Nanobody design against a Verrucomicrobiota peptidoglycan binding-like domain

The target was the peptidoglycan binding-like domain-containing protein from Verrucomicrobiota bacterium.

Target sequence, possibly one domain of the protein: MYGYDGLPPDQIIANVQYALQQLGYFSEAVDGVLGGVTRSAIEDYQVENNLPVTGAIDRPLLISLGFIR

Starting nanobody, numbered sequentially along the chain: QVQLVESGGGLVQAGGSLRLSCAASGRTDDLLAMGWFRQAQGKEREFVATILLRNGLTYYTNSVKGRFTISRDDATNTVYLQMNSLKPEDTAIYYCAARSEYGLLVPDSESSYAYWGQGTQVTVSS

The two are predicted to dock like this:
Amino acid sequence: MYGYDGLPPDQIIANVQYALQQLGYFSEAVDGVLGGVTRSAIEDYQVENNLPVTGAIDRPLLISLGFIR
Amino acid sequence: QVQLVESGGGLVQAGGSLRLSCAASGRTDDLLAMGWFRQAQGKEREFVATILLRNGLTYYTNSVKGRFTISRDDATNTVYLQMNSLKPEDTAIYYCAARSEYGLLVPDSESSYAYWGQGTQVTVSS
């Protein structure tokens, strides 16, 4: 878990999963677990939005999803 | 500085509906999110719903999913909470909250929101 020290990682993962689900990239249950399906959904979003394809919850992803200004 | 004014609260029977409104004024250009929290008597304030203003994504606490809908009117800087199928446990003071601060927004965390309204009472009778 990189990019947000001191925050509950499961809560942040769940919020990202829910965002990706609303956008059509993630169809599994929102469980707050950064597993393979979640990482693949992140990669798919990153590719389509011209972001670094890291499969990780990183700053460019969070800006793109609207969680950071 | 952002000011938030809630309206639309009141008394309603179980199964009924209410729509809350929150009008934002002041320096609203930079708002990242607006949402609703509620506080029942004797309980801690809890997350209800939020909408991300850049992209329209929405977040709900589980107990209101399918019954409450958060929405916004871009032209008037107003956010609405449509509350359907109301239950007595929905009785609370409902607070509008807004975020424009730097750092990570956690939509369902009270600490992510810097601006708060005075609250509007919603009472659901059986």

All structures and binding effects described here were computational predictions, not laboratory measurements.

The first design, L57K/P107D/D108E, was likely a looser binder than the starting template. In the template, L57 in CDR2 lay against the target's A19, Q22 and L23. In CDR3, P107 rested on target N15 and F67, and D108 hydrogen-bonded to target Q11 and N15. The variant had no reliable pose, so its contacts were unknown, but putting charges where leucine and proline had met partly nonpolar surfaces may have been costly.

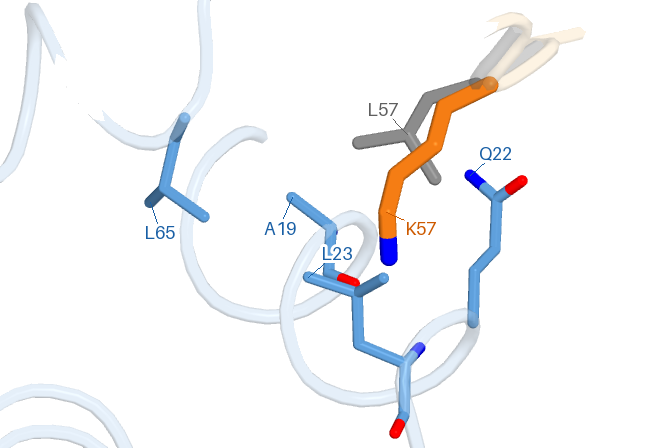
L57K overlaid on the template's pose, with the old side chain gray, the new one orange, and target A19, Q22, L23 and L65 blue. These views use one predicted model apiece and draw its polar contacts as dashes; the discussion ignores those that don't recur across predictions.

The predicted effect of L57Y/Y102Q on binding, judged against the template, was a reduction. No dependable pose emerged. Since Y102 in CDR3 had held no steady contact, suspicion fell on position 57, where a rigid ring may have fitted the target's helical surface less well than leucine.

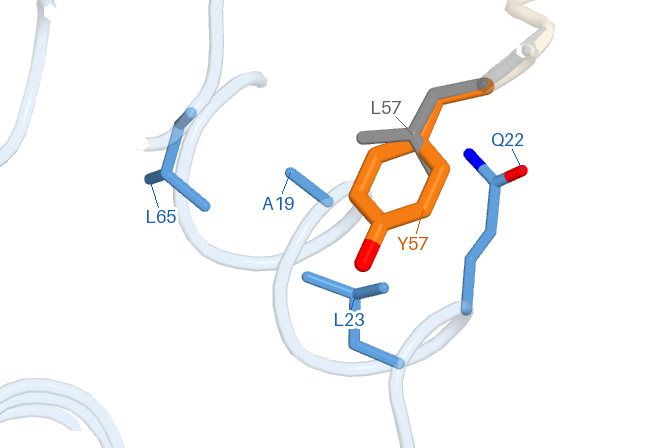
L57Y overlaid on the template's pose, beside target A19, Q22, L23 and L65.

L32F/L52R/S109K was computed to be unfavorable for binding. L32 in CDR1 had only grazed target residues G66 to R69, L52 in CDR2 had grazed L65 to F67, and S109 in CDR3 had grazed Q11. Bulkier replacements could have crowded these margins, but the variant's placement was uncertain and such light contacts explained little.

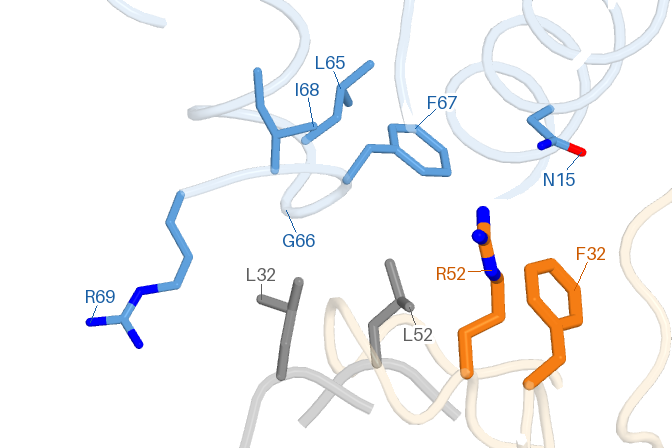
L52R and L32F near target N15 and the stretch from L65 to R69.

With R54K/Y102A, the modelled interaction with the target benefited. R54 in CDR2 had merely brushed target I63, I68 and R69, whereas K54 hydrogen-bonded to the backbone of I63. Lysine's flexible chain and compact amino group plausibly reached that carbonyl more easily. Position 102 made no steady contact as either tyrosine or alanine, though an indirect contribution remained possible. Both edits entered the template.

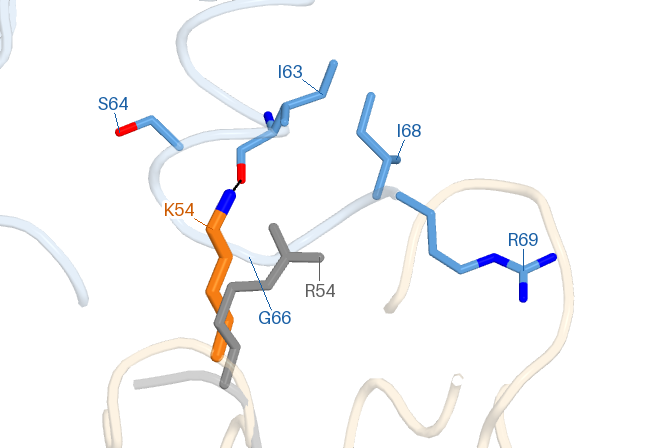
R54K beside target I63, S64, G66, I68 and R69.

L32Y/S100T/L104G likely bound far more loosely than the new template. L104 in CDR3 had nestled among the target's Y4, D5, L7, I12, L62, F67 and I68, with a backbone hydrogen bond to D5. L32 had by now settled against target I68 and R69, while S100 in CDR3 only skimmed R69. The variant could not be placed reliably. Glycine would have left a largely hydrophobic pocket unfilled, the most plausible of the possible causes.

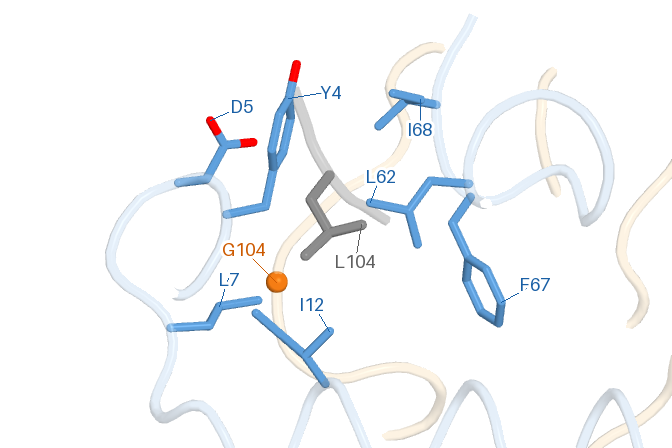
L104G overlaid on the template's pose, among target Y4, D5, L7, I12, L62, F67 and I68.

The expected effect of N55D/L104I was a large reduction in binding, with no trustworthy pose. N55 in CDR2 had hydrogen-bonded to the backbone of target L65, and aspartate lacks the side-chain donor that such a bond may have needed. Isoleucine kept position 104 hydrophobic, but its branch next to the backbone might have suited the pocket poorly. Either edit could have been responsible.

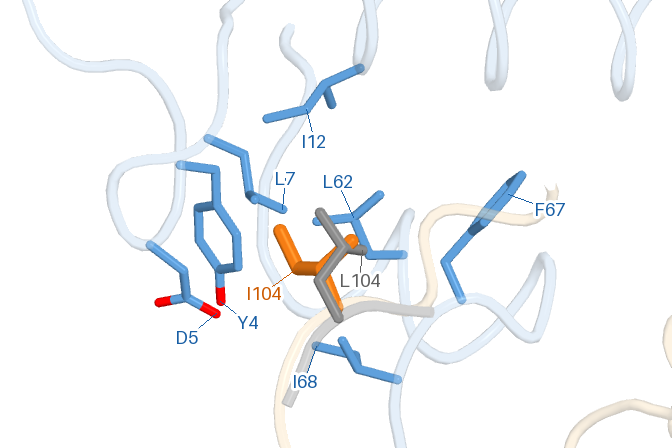
L104I among target Y4, D5, L7, I12, L62, F67 and I68.

N55V/R99Q/V106F was predicted to be highly favorable for binding. V55 replaced the hydrogen bond to target L65 with nonpolar contact, and the binder's L57 also reached L65. That suggested the hydrogen bond was dispensable and that this spot preferred a hydrophobic partner to a charged one. In CDR3, V106 had touched target L7 and Q11, whereas F106 lay on I12, and neighboring L104 lost contact with L7. Position 99, also in CDR3, had no steady contact before or after. The edits could not be credited separately, and all were carried forward.

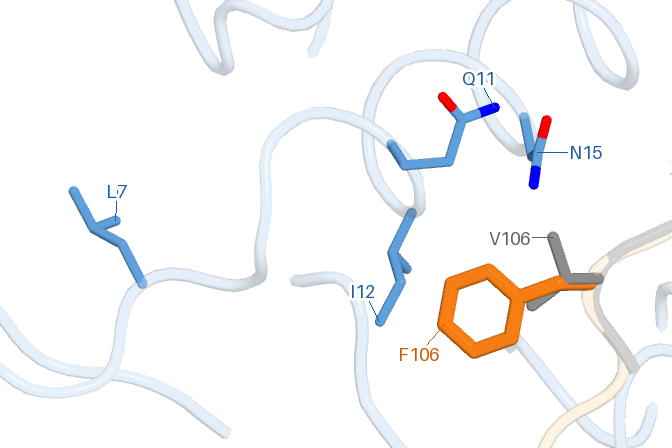
V106F beside target L7, Q11, I12 and N15.

The computed interaction between the target and the E101N/L104W/P107N variant benefited. L104 had been touching target I12, L62, F67 and I68, while W104 spread across Y4, L7, I12, N15 and F67, a surface that plausibly suited its broad ring. Position 107 moved from target F67 to L7, and position 101 in CDR3 went from brushing R69 to brushing D5.

The surrounding contacts shifted too. The binder's G103 gained a backbone-to-backbone hydrogen bond with target F67, and the backbone of L105 bonded to target N15. D30 in CDR1 traded its salt bridge with target R69 for a backbone hydrogen bond. L57 left target L65, and Y59 in CDR2 lost its bond to the target's N15 backbone. The gain seemed to reflect a reseating of CDR3 as a whole, and this design became the template.

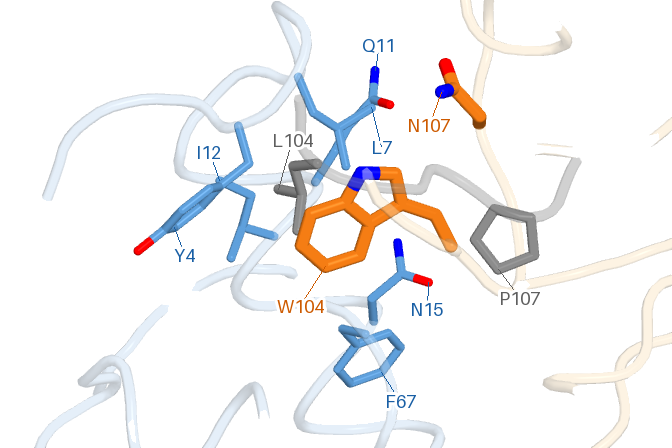
L104W and P107N, with the previous binder overlaid on the new pose, near target Y4, L7, Q11, I12, N15 and F67.

D30E/N101Y was likely a much looser binder than that template. D30 had held target R69 through a backbone hydrogen bond, and N101 had scarcely met target D5. Glutamate preserved the charge and tyrosine added bulk at a marginal position. With no credible pose for the variant, the contacts did not account for so large a loss.

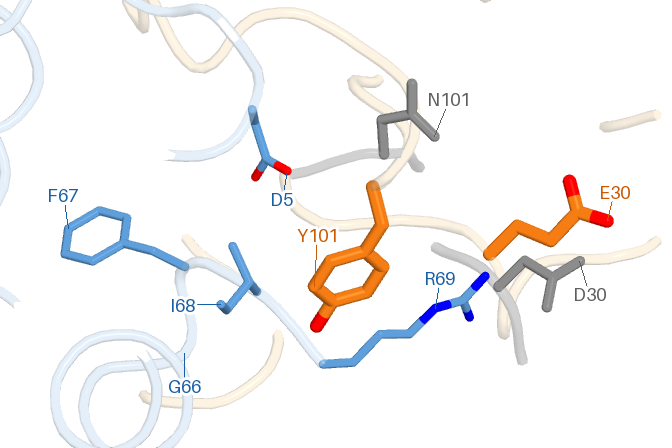
N101Y and D30E near target D5, G66, F67, I68 and R69.

Judged against the template, L57I/G103R/S112D brought a large reduction in predicted binding. I57 kept target A19 and Q22 but exchanged L23 for Y18, and the backbone of neighboring T58 gained a hydrogen bond to Y18. R103 leaned on target D5 in place of glycine's backbone bond with F67, while position 112 in CDR3 lost its faint contact with D5. The binder's W104 lost target I12, F106 lost its backbone bond to N15, and N107 lost L7. These losses suggested that the seating of CDR3 had depended on glycine's small size or flexibility.

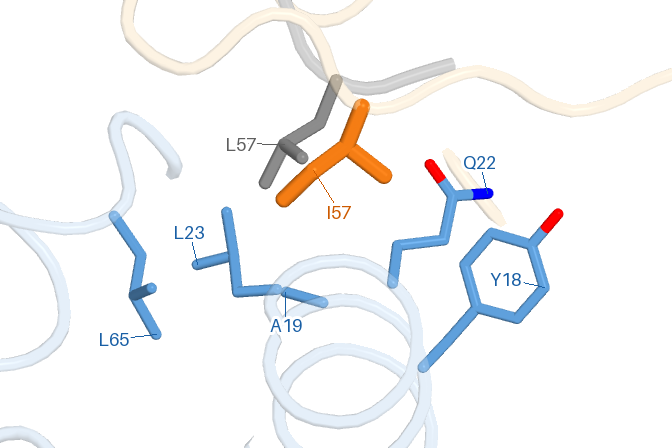
L57I beside target Y18, A19, Q22, L23 and L65.

D30Y/L31Q/D108F was modelled as strongly unfavorable for binding. Y30 kept the backbone hydrogen bond to target R69 and added side-chain contact with it, while position 31 in CDR1 only grazed R69 either way. D108 had rested against target Q11 and hydrogen-bonded to it, but F108 made no steady contact. Losing that polar link was the clearest explanation, although removing two negative charges could also have mattered.

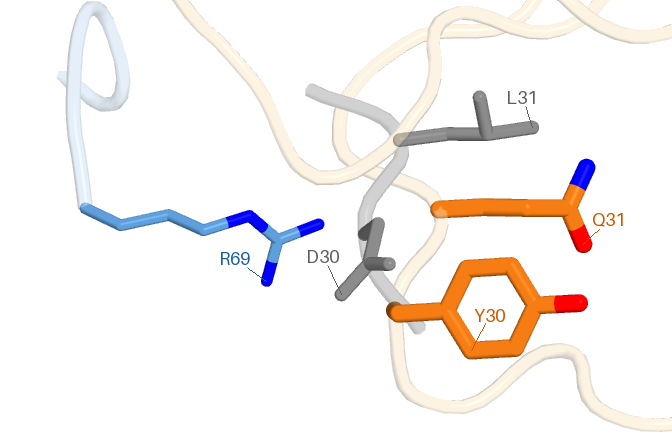
D30Y and L31Q beside target R69.

With L31V/L57Y/D108Y, the predicted interaction suffered badly, and no reliable pose was found. L31 had hardly touched target R69, but L57 had covered A19, Q22 and L23, and D108 had bonded to Q11. Tyrosine at 57 and an aromatic ring at 108 had each appeared in a poorer design before, which strengthened the case against them without isolating either.

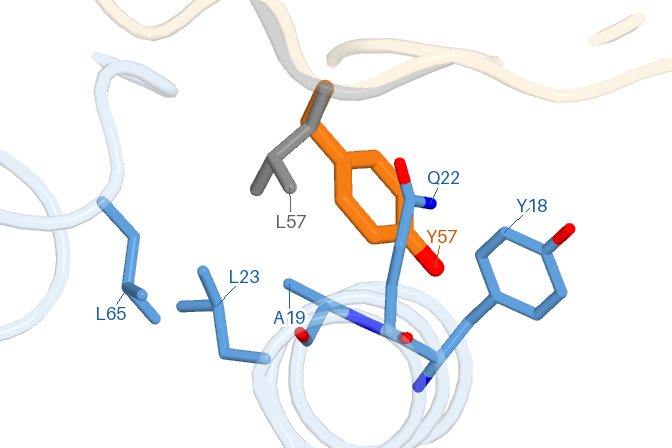
L57Y overlaid on the template's pose, beside target Y18, A19, Q22, L23 and L65.

D30N/L32Y/L105I likely bound far less tightly than the template. L105 had lain against target Y18 and F67 while its backbone bonded to N15, and isoleucine's different branching may have disturbed that fit. The design also removed the charge at 30 near target R69 and enlarged L32, which had rested on I68 and R69. Its pose was too uncertain to separate these possibilities.

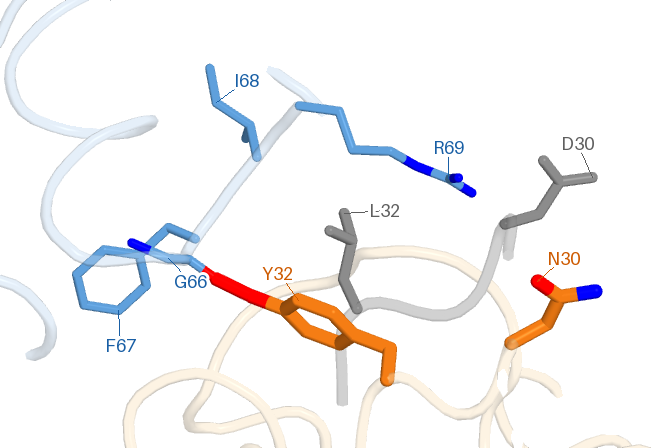
L32Y and D30N near target G66, F67, I68 and R69.

The computed effect of L52T/S100N/N107D on binding was a reduction. L52 had come to rest on target F67, and the shorter, more polar T52 made no steady contact. D107 likewise lost asparagine's contact with target L7, perhaps because charge was unwelcome beside that leucine. N100 preserved serine's backbone bond to target R69. The binder's W104 gained contact with target I68, apparently too little to compensate.

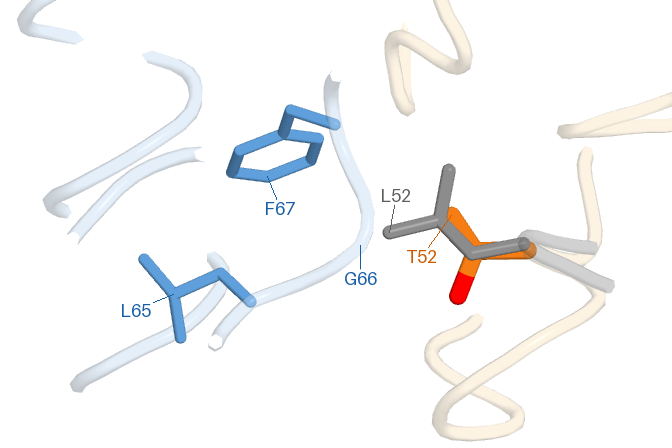
L52T beside target L65, G66 and F67.

L52S/Y59A/L105D was expected to be very unfavorable for binding, and it could not be positioned with confidence. In the template, L52 had touched target F67, Y59 had touched Y18, and L105 had touched both. Shrinking the first two and charging the third probably stripped much of the hydrophobic cover from these aromatic residues.

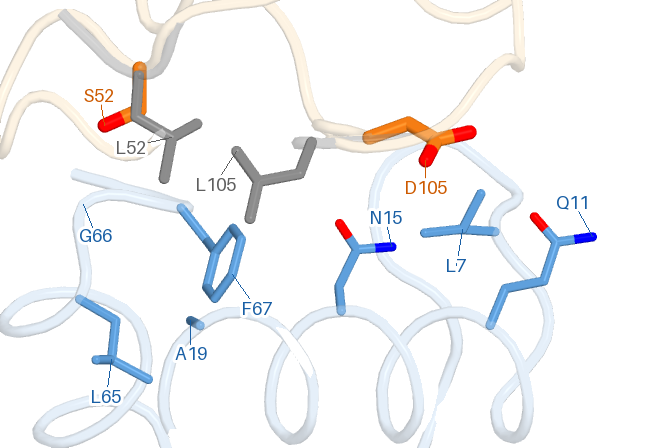
L105D and L52S overlaid on the template's pose, near target L7, Q11, N15, A19, L65, G66 and F67.

The modelled interaction of the T58R/G103S/L105H variant with the target suffered greatly, leaving no dependable pose. T58 had bonded through its backbone to target Q22, which arginine could in principle also do. Likelier causes were the added side chain at G103, whose backbone had paired with target F67, and a polar ring replacing L105 against target Y18 and F67.

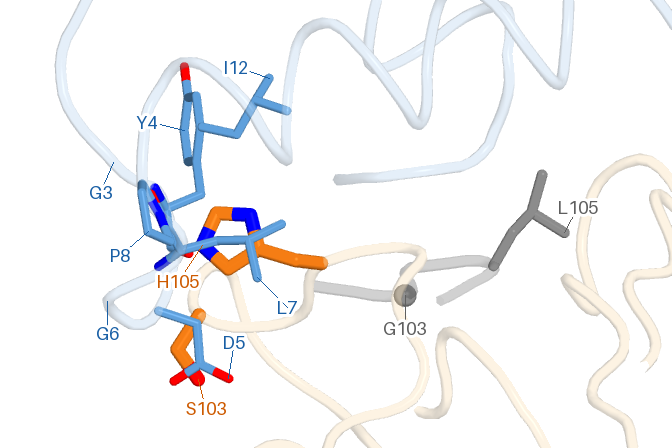
L105H and G103S overlaid on the template's pose, near target residues G3 to P8 and I12.

W104L/F106I was likely a far looser binder than the template and also lacked a reliable pose. W104 had spanned target Y4, L7, I12, N15 and F67. F106, in the reseated loop, had lain along target A14, N15 and Y18 with a backbone bond to N15. Both replacements were hydrophobic, and leucine had served at 104 earlier, so the inference was that this arrangement of CDR3 relied on the size and flatness of one or both rings.

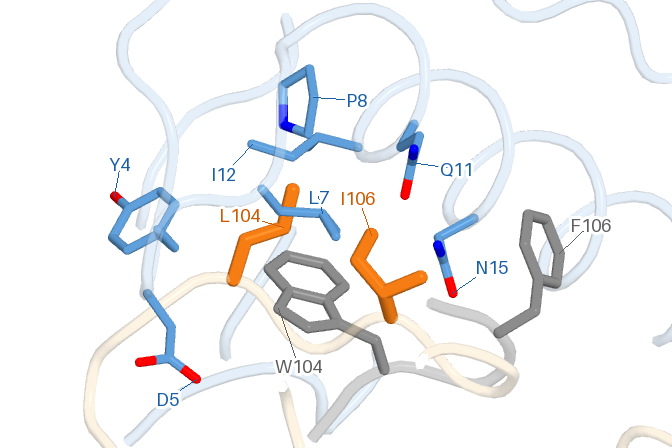
W104L and F106I overlaid on the template's pose, near target Y4, D5, L7, P8, Q11, I12 and N15.

The best design overall was therefore the template carrying R54K/N55V/R99Q/E101N/Y102A/L104W/V106F/P107N. It was predicted to bind far better than the starting nanobody, with a confidently modelled interface.

Final sequence: QVQLVESGGGLVQAGGSLRLSCAASGRTDDLLAMGWFRQAQGKEREFVATILLKVGLTYYTNSVKGRFTISRDDATNTVYLQMNSLKPEDTAIYYCAAQSNAGWLFNDSESSYAYWGQGTQVTVSS

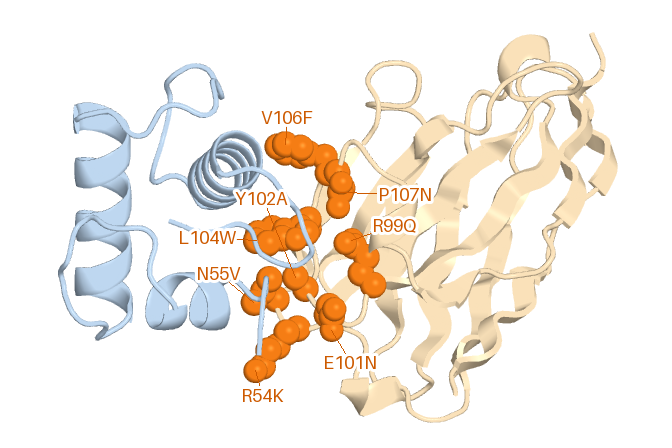
The whole final complex, with the target pale blue, the binder pale orange, and side chains that differ from the start as orange spheres.

The predictions favored a binder that covered the target's hydrophobic surface with CDR3: tryptophan at 104 over target Y4, L7, I12 and F67, leucine at 105 against Y18 and F67, and phenylalanine at 106 along A14, N15 and Y18. Glycine at 103 paired with the target's F67 backbone, the backbones of 105 and 106 bonded to N15, uncharged asparagine at 107 met L7, and aspartate at 108 bonded to Q11.

Around that core, the favored side chains were mostly hydrophobic: leucine at 32 on target I68 and R69, leucine at 52 on F67, valine at 55 on L65, leucine at 57 on A19, Q22 and L23, and tyrosine at 59 on Y18. Backbone bonds tied positions 30 and 100 to target R69 and position 58 to Q22. Lysine at 54 arrived with a predicted gain, though its bond to target I63 was not among the final contacts.

The predictions disfavored designs with a side chain at 103, aromatics at 32, 57 or 108, added charge at 52, 55, 57, 105 or 107, a replacement for D30, or smaller residues in place of W104 and F106. Even swaps of leucine for isoleucine appeared only in poorer designs. Because every design combined edits, these preferences remained inferences about individual positions.